The starting design is a 119-residue nanobody, modelled against a DUF2187 domain-containing protein from Bacillaceae.

Starting design: EVQLVESGGGVVQPGGSLRLSCAASGFTVGTTPMYWYRQAAGIERELIASIRVLGPTSYVDSVKGRFTISRDNSENTMYLQMNSLRAEDTGLYYCAALRFTGGDFRDYWGQGTLVTVSS

Target: MDLYVNGEYQSVDIGYVKEIKESSVVFIVKDGEVEMAIDSVTLDAIQTIIQMDEDALIPLDLETKTVILDGEPTK

Predicted starting complex, target first:
């Protein structure tokens, strides 16, 4: 859930992990569900996070249909 | 049960520094987006900084370069380092967390910690 910040929109979204498949993850986002292809490294990171908190929220870029890992915001 | 408790506020001279803490319980700080808001007397709360689970931090222009949001997962605590403080930074500072609980996205808020920048 992105917030309007000082004349800039946060371009990223937040997803709840609904289902983990072999090479994809189904996320619940504000407007419904989205399935994203996920590589094995990212999948391991997601699994580690949800083991810590099953209700964890994962940052997503819905425009490119990718999980946002460490790095710069898409702005 | 989710709780957020802010601390570290106080009185500081212009140009000074403070570090605010937001101690979390009921969830792990590194697993959900978190935010700092501030509120001057008689004015609506404004978002000033955000930190995400895997993603980037963000700031409003008025604090960019002066404030730094961070977290320490081992202490389950989020921080706001405030440098080069100005009188207009005076206000109540709140931390907030976004979670998916009971099938819905929900905001959780702390009680606030007061920062006064005064000579």
């Amino acid at each position: 859930m992105d917030l309007y910040v000082n004349g800039e929109y946060q371009s990223v979204d937040i997803g709840y992990v609904k289902e983990i498949k072999e090479s994809s993850v189904v996320f619940i986002v504000k407007d419904g569900e989205v399935e994203m292809a996920i590589d094995s490294v990212t999948l391991d990171a997601i699994q580690t996070i949800i083991q810590m908190d099953e209700d964890a929220l994962i940052p997503l870029d819905l425009e490119t249909k990718t999980v946002i890992l460490d790095g710069e915001p898409t702005k | 049960e989710v709780q957020l408790v802010e601390s570290g506020g106080g009185v500081v001279q212009p140009g000074g520094s403070l570090r605010l803490s937001c101690a979390a319980s009921g969830f792990t700080v590194g697993t959900t987006p978190m935010y700092w808001y501030r509120q001057a007397a008689g004015i609506e709360r404004e978002l000033i900084a955000s930190i995400r689970v895997l993603g980037p931090t963000s700031y409003v222009d008025s604090v960019k370069g002066r404030f730094t949001i961070s977290r320490d997962n081992s202490e389950n605590t989020m921080y706001l380092q405030m440098n080069s403080l100005r009188a207009e930074d005076t206000g109540l500072y709140y931390c907030a967390a976004l979670r998916f609980t009971g099938g819905d996205f929900r905001d959780y808020w702390g009680q606030g910690t007061l920062v006064t920048v005064s000579s």

Residues are numbered sequentially along each chain, not by an antibody scheme. All three binding loops rest on a largely hydrophobic surface. CDR1 lies against the target's I14, D53 and L57, CDR2 reaches V12, I49, P59 and I68, and CDR3 covers Y16, I28, V29 and L57 while forming a salt bridge with D53. Every structure and change in binding described here is computed rather than measured.

## Step 1: F100Q

What is the net effect on binding when the starting design takes F100Q in CDR3? A predicted net loss. The binder's F100 rests against the target's strand residues Y16 and I28, whereas the glutamine variant cannot be placed reliably. A polar amide is probably a poor stand-in for the ring.

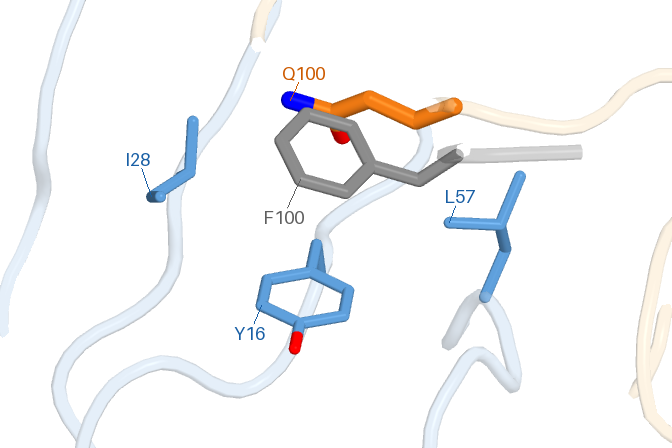
F100Q laid onto the earlier pose, with the old side chain gray, the new one orange, and target residues Y16, I28 and L57 blue. In every panel, a dashed line is a polar contact in that particular model; a bond that most other predictions lack is treated as absent in the text.

## Step 2: T32M

In what direction, if any, does T32M move binding? Predicted binding stays put. This CDR1 threonine only grazes the target's L57, and methionine merely brushes D53 and L57, so the position seems peripheral. T32 is kept.

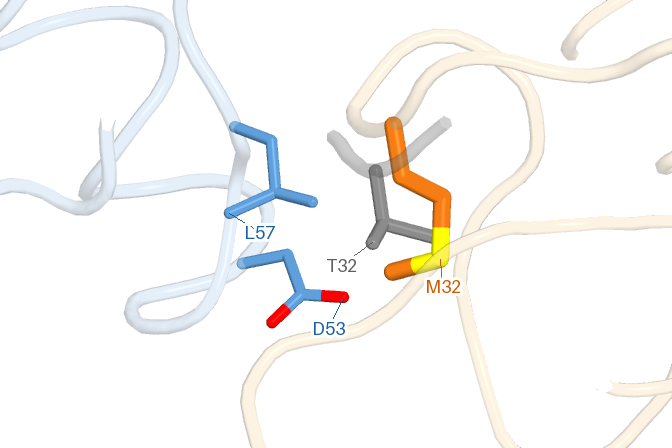
T32M beside target residues D53 and L57.

## Step 3: R99K

How does the R99K variant compare with the working design in affinity? It is predicted to match closely. Lysine preserves the salt bridge from CDR3 to the target's loop residue D53, suggesting that either positive side chain serves. New contacts elsewhere, with the target's Y4, E8 and L57, bring no clear benefit, and R99 stays.

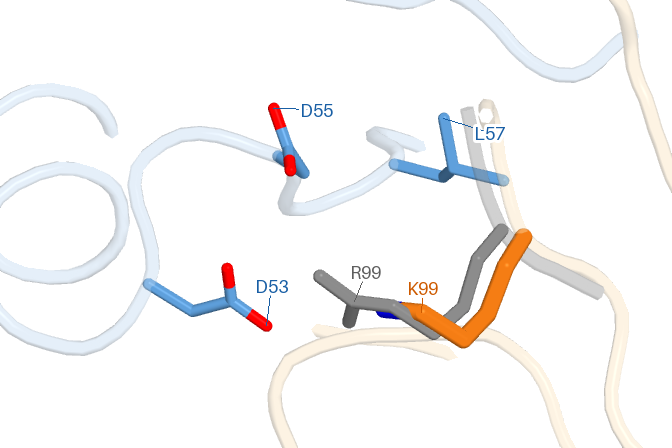
R99K beside target residues D53, D55 and L57.

## Step 4: P33W

What does P33W do to binding overall? The prediction is a loss. Proline in CDR1 sits against the target's I14 and L57, but with tryptophan no dependable pose emerges. The large ring may simply lack room against these strands.

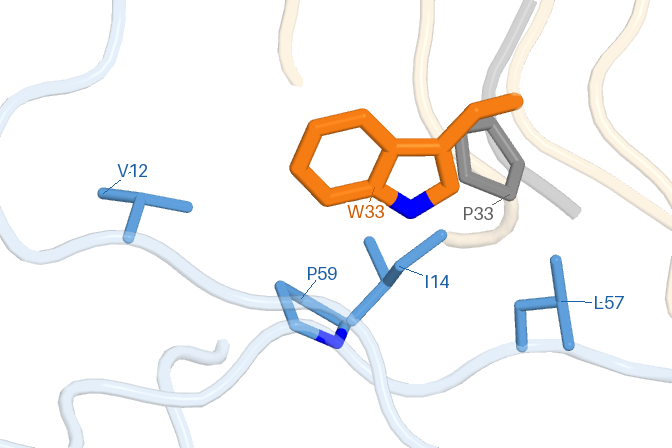
P33W with target residues V12, I14, L57 and P59.

## Step 5: F100V

Which way, if either, does F100V move binding? Downward, by prediction. The ring that meets the target's Y16 and I28 is gone, and the binder's placement becomes uncertain. Valine is hydrophobic too, so size or shape appears to matter as well.

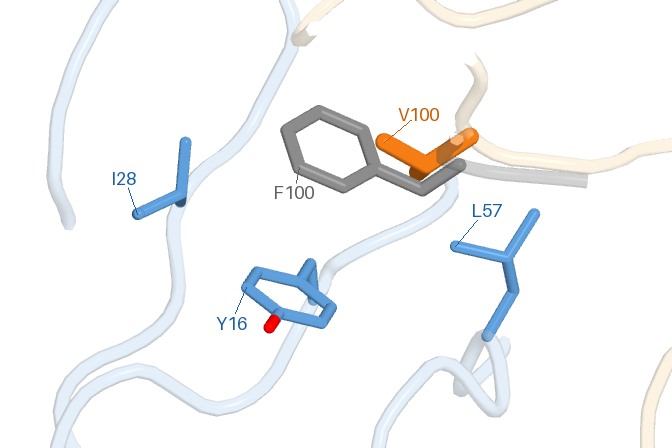
F100V with target residues Y16, I28 and L57.

## Step 6: R99N

How does R99N measure up to the working design? Its predicted affinity falls short. Arginine pairs with the target's D53, while the shorter, neutral asparagine yields no trustworthy pose. Since lysine is tolerated, charge, reach or both probably count here.

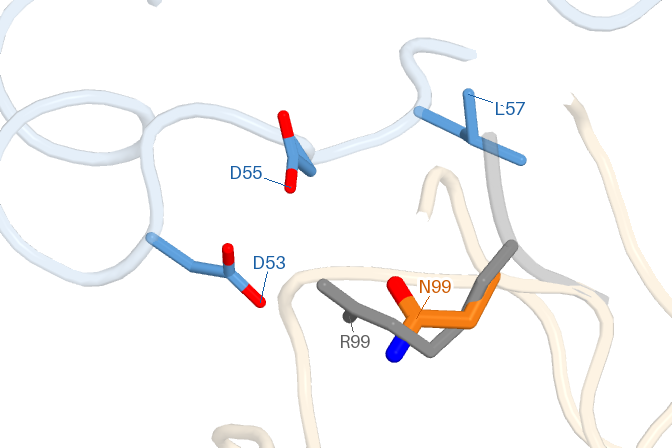
R99N laid onto the earlier pose, near target residues D53, D55 and L57.

## Step 7: F100R

What is the net effect of F100R? A loss in computed binding. With arginine replacing the ring against the target's Y16 and I28, the complex has no reliable arrangement. Alongside glutamine and valine, this suggests that the patch prefers a broad, nonpolar face.

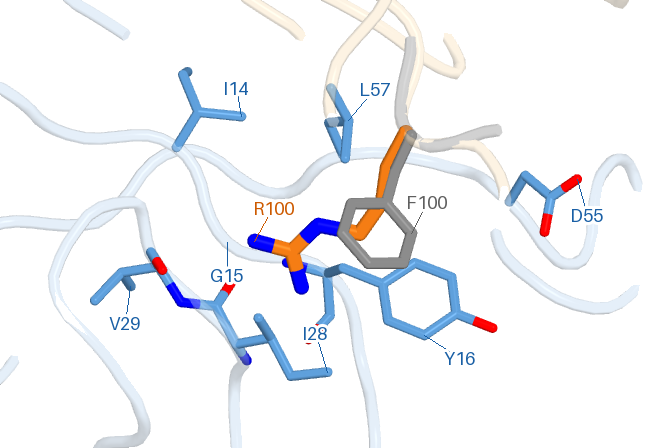
F100R laid onto the earlier pose, near target residues including Y16, I28 and L57.

## Step 8: T31N

Does T31N move binding up, down or neither? Neither, in the prediction. The binder's T31 touches the target's M52, D53 and A56, hydrogen-bonds to D53, and shares a backbone hydrogen bond with L57. Asparagine retains only packing against D53, so the contacts do not explain the unchanged result. T31 remains.

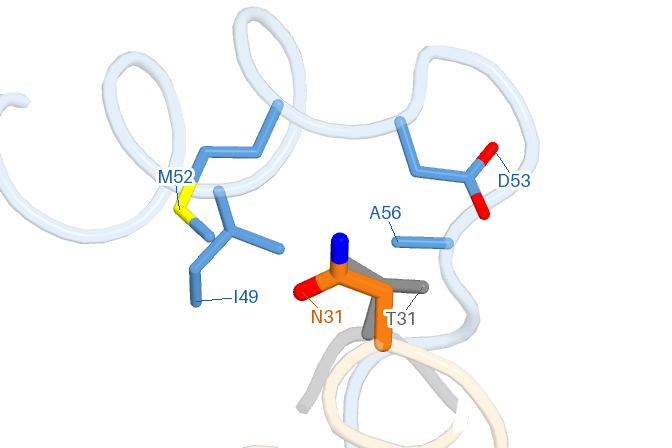
T31N among target residues I49, M52, D53 and A56.

## Step 9: F105Y

Where does F105Y stand against the working design? Below it in predicted affinity. F105 in CDR3 lies against the target's V29 and L57, and the tyrosine variant cannot be positioned with confidence. Its added hydroxyl may be unwelcome among these nonpolar side chains.

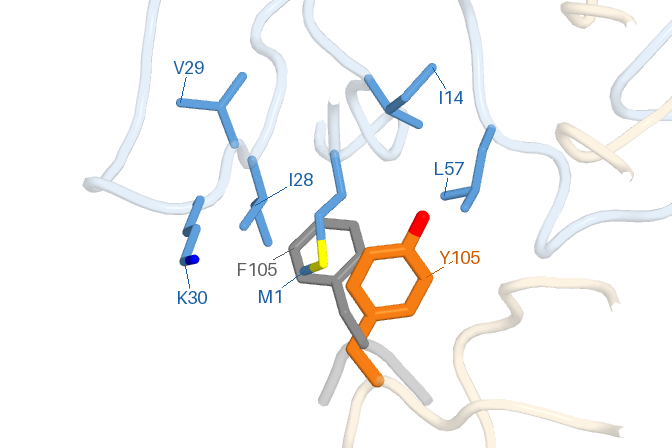
F105Y laid onto the earlier pose, near target residues including I28, V29 and L57.

## Step 10: R52Y

What is the net effect of R52Y in CDR2? A large predicted gain in binding. Arginine contacts the target's V12 and P59; tyrosine keeps both and adds I14. An uncharged side chain plausibly suits this hydrophobic patch better. Nearby, the binder's V53 and S58 pick up the target's I58 and P73 respectively, while its L54 leaves P59. The working design now carries R52Y.

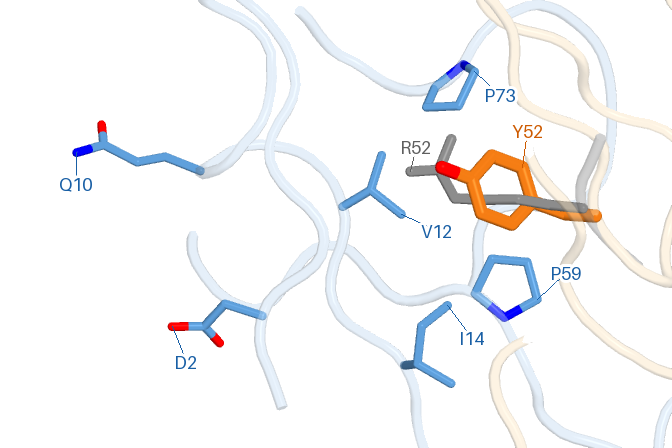
R52Y with target residues including V12, I14 and P59.

## Step 11: F105L

In what direction, if any, does F105L take binding? The prediction points downward. In the working design, F105 meets the target's I28, V29 and L57. Leucine touches L3 and L57 instead, the binder shifts, and its P33 and F100 lose the target's I14 and I28 respectively. The ring may help hold the whole pose.

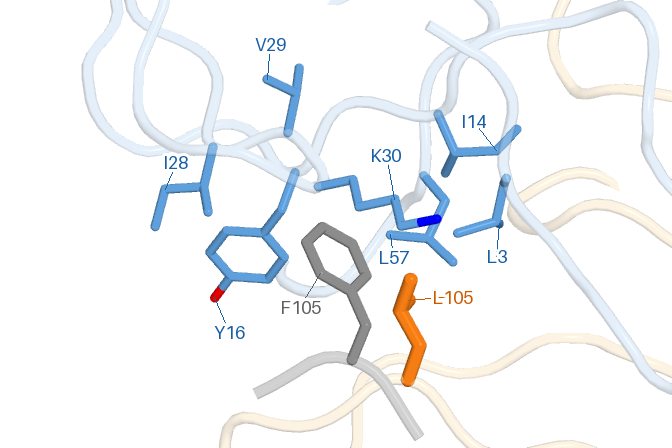
F105L with target residues including L3, I28, V29 and L57.

## Step 12: Y52W

How does Y52W compare with the working design? It falls far short in predicted affinity. Tryptophan keeps the target's V12 and P59 but loses I14, and the binder's V53 parts from the target's I58. These modest changes hardly explain so large a drop, though the double ring may be too bulky.

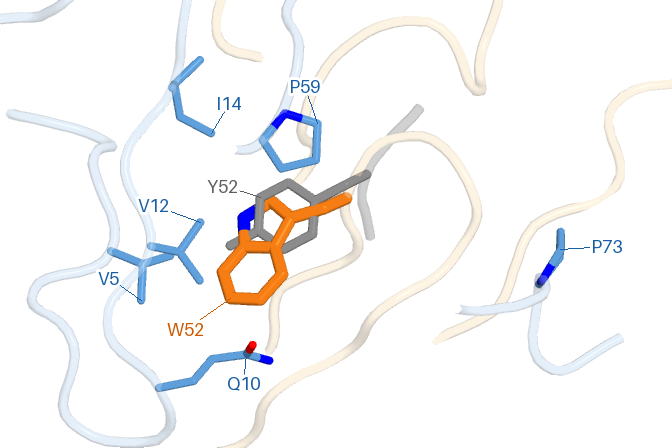
Y52W with target residues including V12, I14 and P59.

## Step 13: F105W

What does F105W do to binding on balance? No net effect is predicted. Tryptophan holds the target's V29 and L57, giving up I28 while adding Y4 and I14, and the binder's R99 gains a salt bridge to the target's D55. A larger ring seems to fit without advantage, so F105 stays.

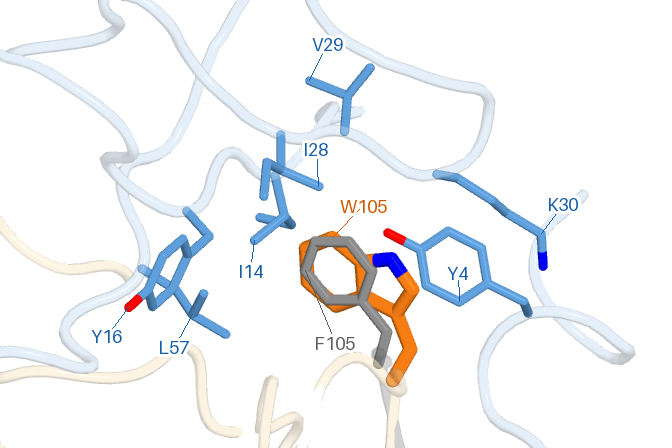
F105W with target residues including Y4, I14, V29 and L57.

## Step 14: F105V

Which way, if either, does F105V send binding? Sharply downward, by prediction. Of phenylalanine's partners on the target, valine keeps only L57. The binder moves, its L98 losing the target's I14 and L57 and its F100 losing I28. Valine fares worse than leucine, consistent with a site that needs filling.

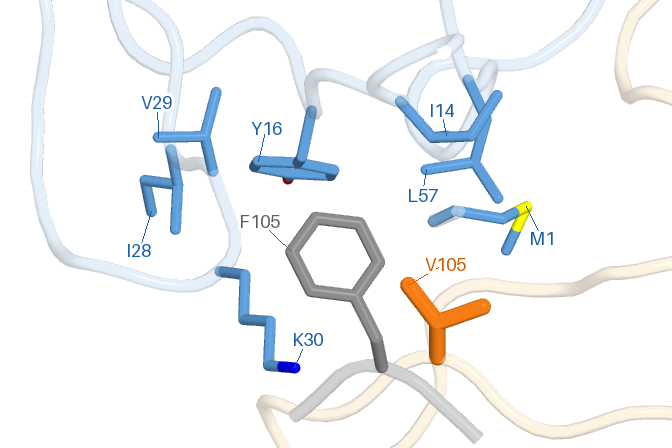
F105V with target residues including I28, V29 and L57.

## Step 15: Y52V

How does Y52V stand beside the working design? Their predicted affinities match closely. Valine touches only the target's P59, so tyrosine's contacts with V12 and I14 appear dispensable. The gain from R52Y may therefore owe more to removing a long, charged side chain than to adding a ring. Y52 is retained.

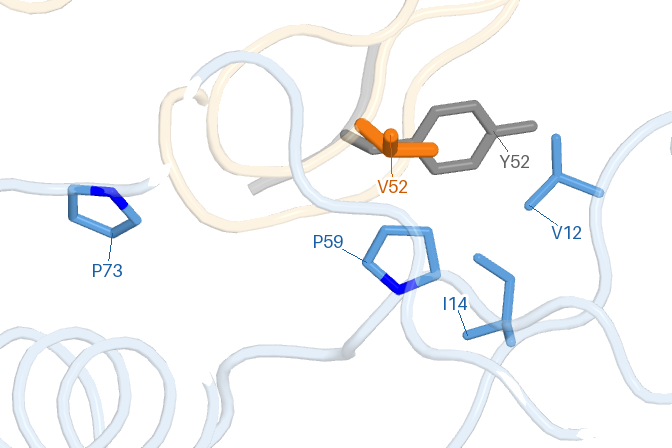
Y52V with target residues V12, I14, P59 and P73.

## Step 16: P56V

What is the net effect of P56V in CDR2? A predicted net gain in binding. Proline lies against the target's I68, L69 and D70, where a strand gives way to a loop, and valine keeps just the hydrophobic I68 and L69. No new contact explains the gain, though valine may fit better or free the backbone. P56V joins the working design.

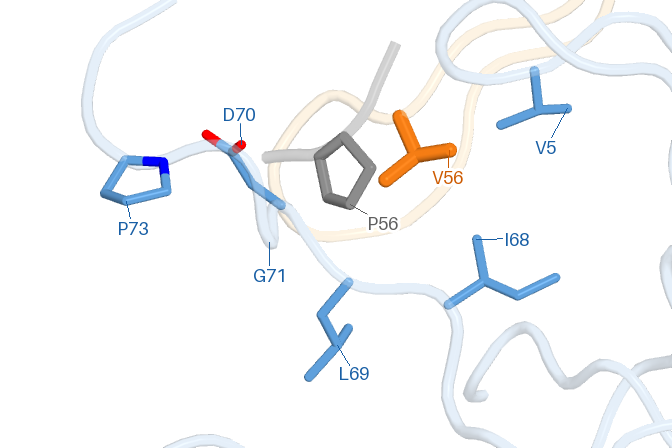
P56V with target residues including I68, L69 and D70.

## The resulting design and what the target wants

The best design overall carries R52Y and P56V. It is predicted to bind far better than the start, and its interface is modelled with confidence.

Final design: EVQLVESGGGVVQPGGSLRLSCAASGFTVGTTPMYWYRQAAGIERELIASIYVLGVTSYVDSVKGRFTISRDNSENTMYLQMNSLRAEDTGLYYCAALRFTGGDFRDYWGQGTLVTVSS

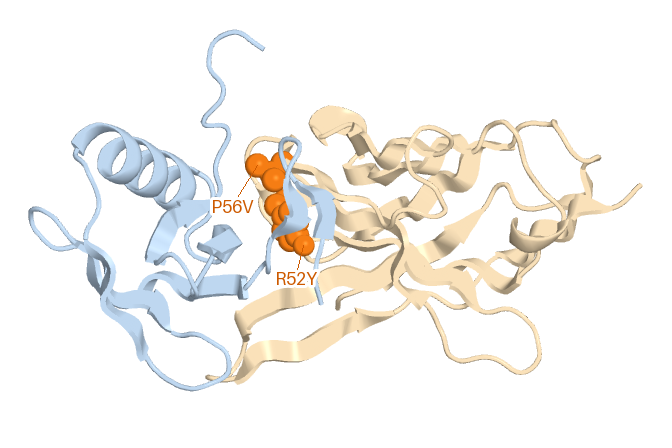
The whole final complex, with the target pale blue, the binder pale orange, and the substituted side chains Y52 and V56 as orange spheres.

The predictions favor a binder that covers this target's hydrophobic surface with side chains of suitable size. In CDR3, that means phenylalanine at 100 against the target's Y16 and I28, and phenylalanine or tryptophan at 105 against V29 and L57. Position 99 does better with arginine or lysine than with asparagine, although its salt bridge is not among the final modelled contacts.

In CDR2, they favor tyrosine or valine at 52, beside the target's P59, and valine over proline at 56, against I68 and L69. The binder's V53 and L54 cover the target's helical I49 but are not varied here. In CDR1, compact P33 suits the target's I14 and L57, while 31 tolerates asparagine and 32 methionine.

The predictions argue against tryptophan at 33, arginine or tryptophan at 52, glutamine, valine or arginine at 100, and leucine, tyrosine or especially valine at 105. Across these substitutions, how well a side chain's size and polarity suit its site appears a better guide than how many residues it touches.